Q: The target is a DUF2848 domain-containing protein from Pseudonocardiaceae.

Target sequence: MTLTFTVAGTGEQLTLADFDLVIAGYTGRDEASVKKHIDELAAIGVAPPESVPAFYPVDSALATQAAAVEVEGTNTSGEVEPVLIRAGGKLYLTVGSDHTDRDVERESVAKSKAACVKPLGTTVVPADGIDWDAVAAASTVDGAAYQRGFLSALRVPTDVLGRYQGPAERDLVIFCGTLPLLDGEFVAGARWTLSLALPDGVELTHAYTVS

Starting binder: QHFEPTPEIRKDFRREFRKYLRLYYAEDGLPYFFKRDPDDDGTLITFKELLAKMSKRYGKDLALYVLKPYMLANFLN

A: All structures and outcomes here are computational predictions about the interface, not measurements.

Q: What happens with binder replacements Phe47 to Glu and Lys68 to Met?

A: Predicted binding is greatly reduced. Both original residues rest against target Ile44, and Lys68 hydrogen-bonds to target Arg106's backbone. The variant has no reliable pose, so disruption of these contacts is only a possible cause.

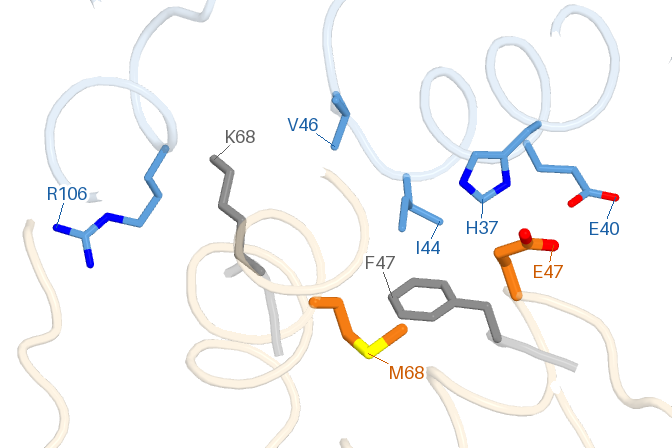
Phe47 to Glu and Lys68 to Met near target Ile44 and Arg106, with old side chains gray, new ones orange and target residues blue. The close-ups each come from a single predicted structure, whose polar contacts are dashed; some don't hold up in repeat predictions, and the text doesn't count them.

Q: What about Met71 to Ile with Leu72 to Phe?

A: This design ranks far below the start and cannot be placed confidently. Originally, Met71 touches target Glu40 and Ile44, while Leu72 sits among target Val46, Glu105, Arg106 and Phe186. Branching or a bulky ring may fit poorly there.

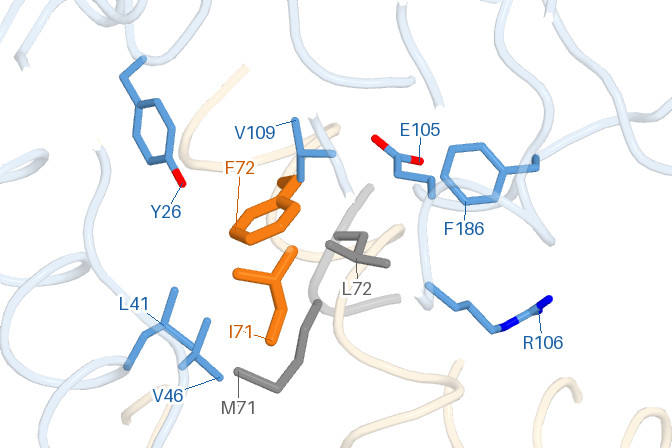
Met71 to Ile and Leu72 to Phe near target Val46, Glu105 and Phe186.

Q: And Tyr24 to Val with Phe33 to Pro?

A: Predicted binding is greatly improved, making this the running best. Val24, in the first helix, meets target His37, whereas tyrosine has no steady contact. Neither residue at binder position 33 holds the target, but neighboring Phe34 gains target Leu182, Asp183 and Gly184. Proline may shape that loop, though either replacement could be responsible.

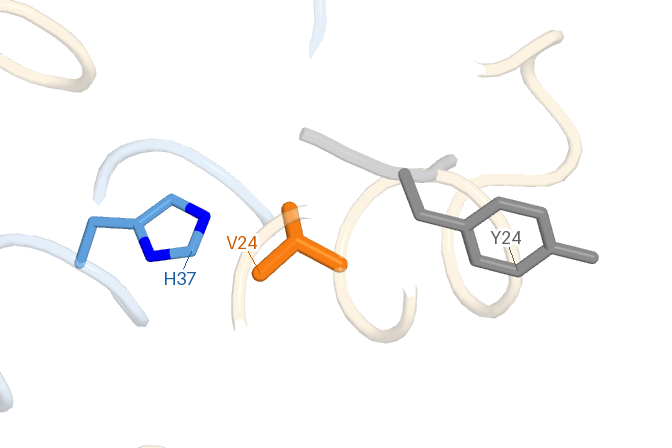
Tyr24 to Val beside target His37, with the old binder laid onto the new pose.

Q: How do Phe34 to Asp and Leu72 to Gln fare?

A: Predicted binding is essentially unchanged, and neither is kept. Asp34 gives up the ring's packing, while binder Lys35 gains a salt bridge to target Asp183 and binder Arg14 loses one. Gln72 loses target Leu41 but hydrogen-bonds to target Glu105's backbone, perhaps compensating.

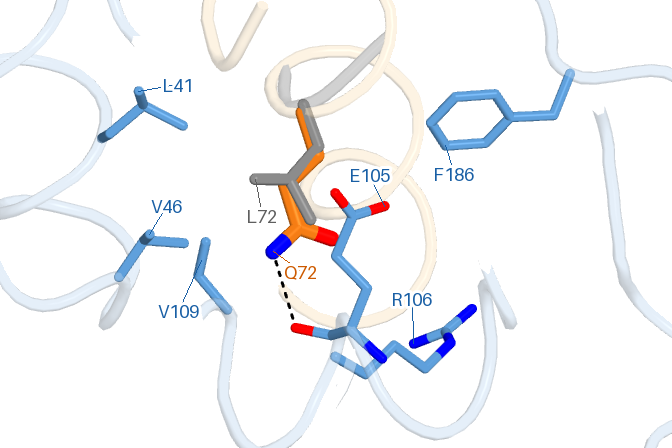
Leu72 to Gln among target Leu41, Val46, Glu105 and Phe186.

Q: What of Tyr65 to Arg and Leu72 to Pro?

A: The design ranks far below the running best, with no dependable pose. Tyr65 normally lies against target Arg106, and Leu72 against target Val46 and Phe186. Proline lacks a backbone amide hydrogen and may disrupt the binder's third helix, which carries both positions.

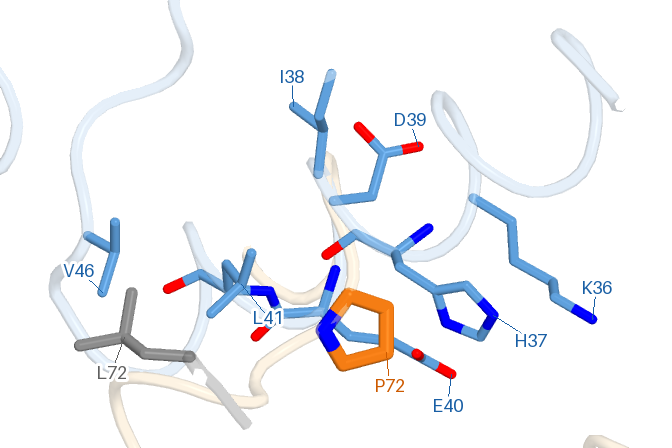
Leu72 to Pro, laid onto the earlier pose, near target His37, Leu41 and Val46.

Q: And Leu67 to Tyr with Asn77 to Asp?

A: This ranks about level, so the running best stays. Either residue at binder position 67 only grazes target Ile44. Terminal Asp77 extends asparagine's hydrogen bonding from target Thr27 and Thr178 to Tyr26 and Lys113, but binder Arg18 loses its salt bridge to target Asp183.

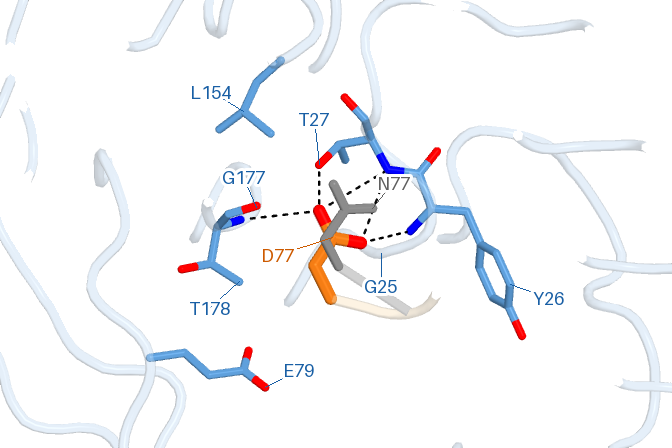
Asn77 to Asp near target Tyr26, Thr27 and Thr178.

Q: What do Glu4 to Asp and Leu76 to Val do?

A: They improve predicted binding and are carried forward. Binder position 4 has no lasting contact either way. Val76 retains target Tyr26 and Val109 while exchanging Glu105 for Leu41. That more hydrophobic setting may suit it, although its effect is not isolated.

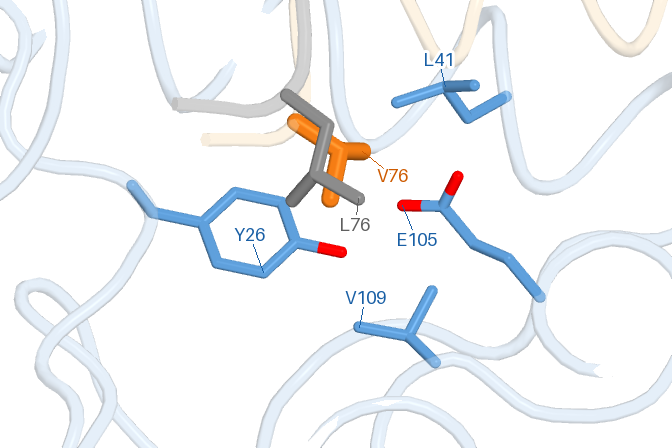
Leu76 to Val among target Tyr26, Leu41, Glu105 and Val109.

Q: How about Lys68 to Ala and Ala73 to Trp?

A: Predicted binding is reduced, so both are dropped. Trp73 reaches beyond target Phe186 to Pro180, Leu181 and Gly184. However, Ala68 loses lysine's contacts with target Val46 and Arg106, and binder Leu72 loses target Phe186. These losses seem to outweigh the added packing.

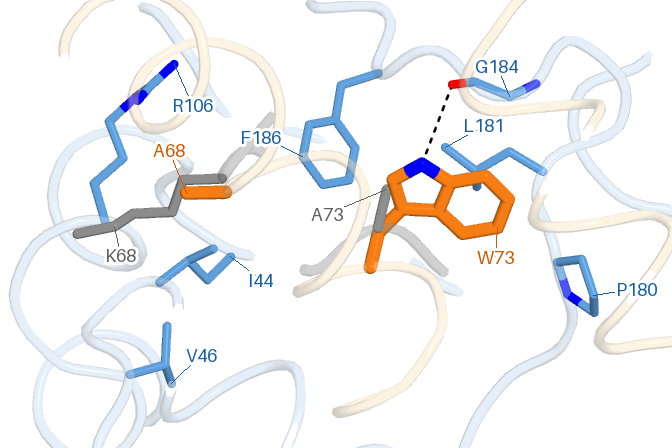
Lys68 to Ala and Ala73 to Trp near target Ile44, Arg106, Pro180 and Phe186.

Q: And Lys35 to Glu with Leu64 to Ile?

A: This design ranks higher and becomes the running best. Binder loop position 35 has no steady partner before or after. Ile64, like leucine, touches target Ile44, which binder Leu51 now also reaches. Fuller burial of that hydrophobic side chain may help, but the charge reversal could matter too.

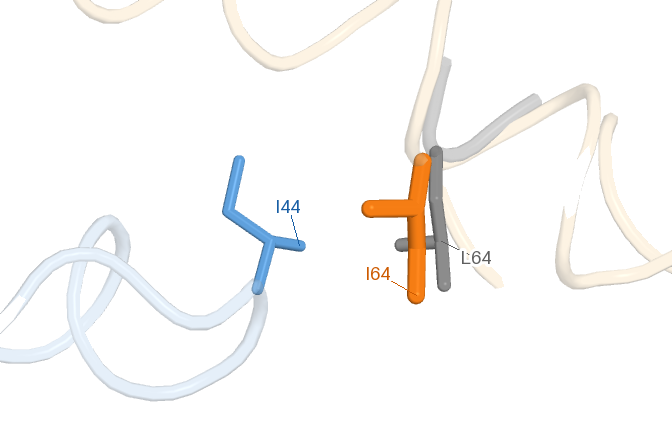
Leu64 to Ile beside target Ile44.

Q: What follows from Arg18 to Lys and Pro69 to Ala?

A: Predicted binding stays about the same, and neither is adopted. Lys18 loses arginine's hydrogen bond to target Asp183's backbone, and Ala69 only brushes proline's partners, target Arg106 and Phe186. Binder Asn77 also loses hydrogen bonds. The contacts do not explain this tolerance.

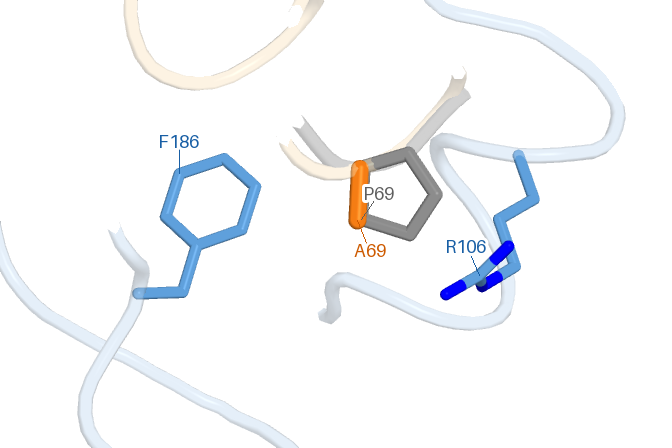
Pro69 to Ala beside target Arg106 and Phe186.

Q: What if Arg18 to Lys comes with Tyr70 to Glu?

A: That design ranks far lower, and its pose is uncertain. Tyr70 normally lies against target Glu185, which could repel another glutamate. Since Lys18 is tolerated in the previous design, Glu70 is the likelier cause.

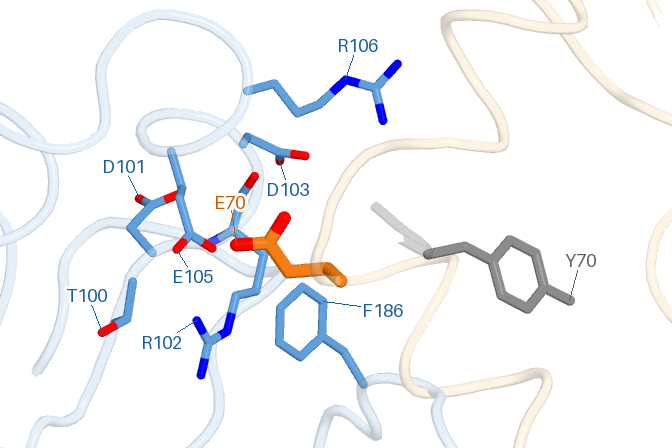
Tyr70 to Glu, laid onto the earlier pose, near target Glu105, Arg106 and Phe186.

Q: And Tyr20 to Arg with Tyr65 to Glu?

A: Predicted binding is sharply reduced. Arg20 forms a salt bridge with target Glu40, as Glu65 does with target Arg106. Yet both rings' packing disappears, along with Tyr20's hydrogen bonds to target His37 and Glu40, and Arg20 approaches positively charged target Lys36. The salt bridges apparently cannot offset these costs.

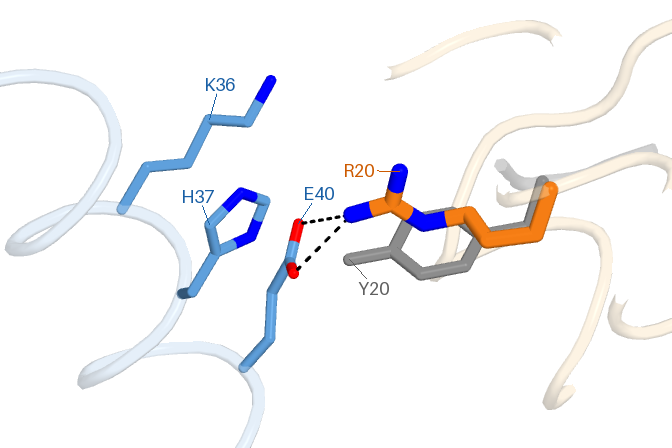
Tyr20 to Arg near target Lys36, His37 and Glu40.

Q: How do Leu72 to Met and Phe75 to Val compare?

A: They rank alongside the running best, which stays. Flexible Met72 preserves leucine's contacts with target Val46, Glu105 and Phe186, and Val75 still reaches target His37, suggesting that a ring is dispensable there.

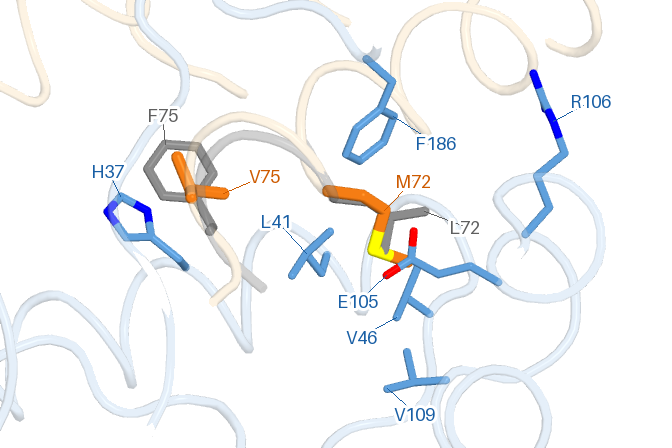
Leu72 to Met and Phe75 to Val near target His37, Val46 and Phe186.

Q: What about Leu67 to Ile and Asn77 to Tyr?

A: Predicted binding is practically unchanged, and neither is retained. Ile67 still just skims target Ile44. Tyr77 trades asparagine's side-chain hydrogen bonds for backbone ones to target Tyr26 and Thr27, adding packing against target Leu154 and Pro180. The exchange appears roughly even.

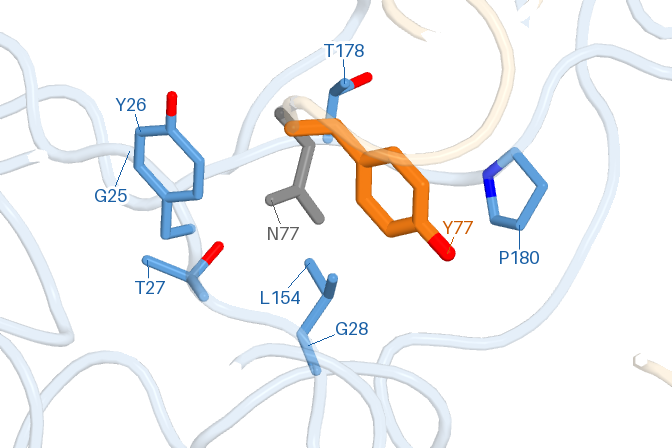
Asn77 to Tyr near target Tyr26, Thr27, Leu154 and Pro180.

Q: And Phe34 to Gly with Phe75 to Leu?

A: The design ranks about equal, leaving the running best in place. Leu75 maintains contact with target His37. Gly34 loses nearly all the ring's packing along target Leu182 to Gly184, and why that costs so little is unclear.

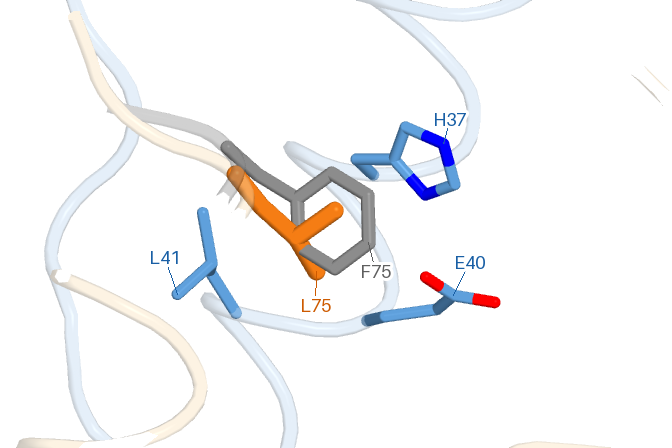
Phe75 to Leu near target His37, Glu40 and Leu41.

Q: Which design ranks highest overall?

A: The one combining Glu4 to Asp, Tyr24 to Val, Phe33 to Pro, Lys35 to Glu, Leu64 to Ile and Leu76 to Val. Its predicted binding is greatly improved over the start, with a confidently modelled interface.

Its sequence: QHFDPTPEIRKDFRREFRKYLRLVYAEDGLPYPFERDPDDDGTLITFKELLAKMSKRYGKDLAIYVLKPYMLANFVN

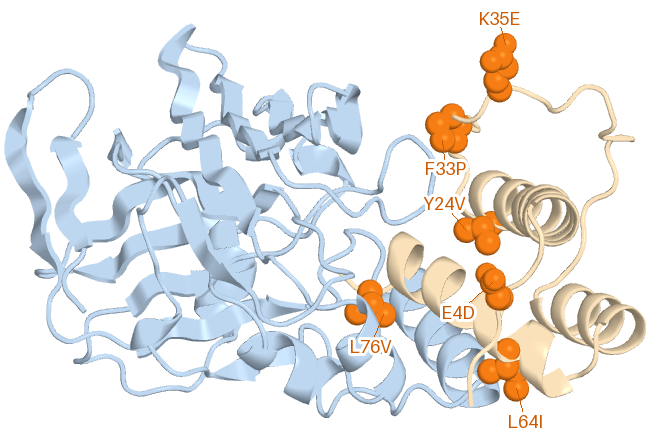
The whole complex, target pale blue and binder pale orange, with side chains that differ from the start as orange spheres.

Q: What does this target want from a binder?

A: The predictions favor hydrophobic cover for target Ile44, supplied by binder Phe47, Leu51, Ile64 and Met71. They also favor compact valines at binder positions 24 and 76, against target His37 and Leu41 respectively. Binder Lys68 provides a long side chain that both packs and hydrogen-bonds, while Tyr20, Tyr65 and Tyr70 lay rings against charged target residues.

There is more freedom at binder position 72, which accepts leucine, methionine or glutamine, at 75, which accepts smaller hydrophobic residues, and at 34, 67 and 77. Designs rank lower when they replace those tyrosines or Phe47 with charged residues, remove Lys68, or put proline or phenylalanine at 72. Because the replacements come in pairs, each single-position preference remains an inference.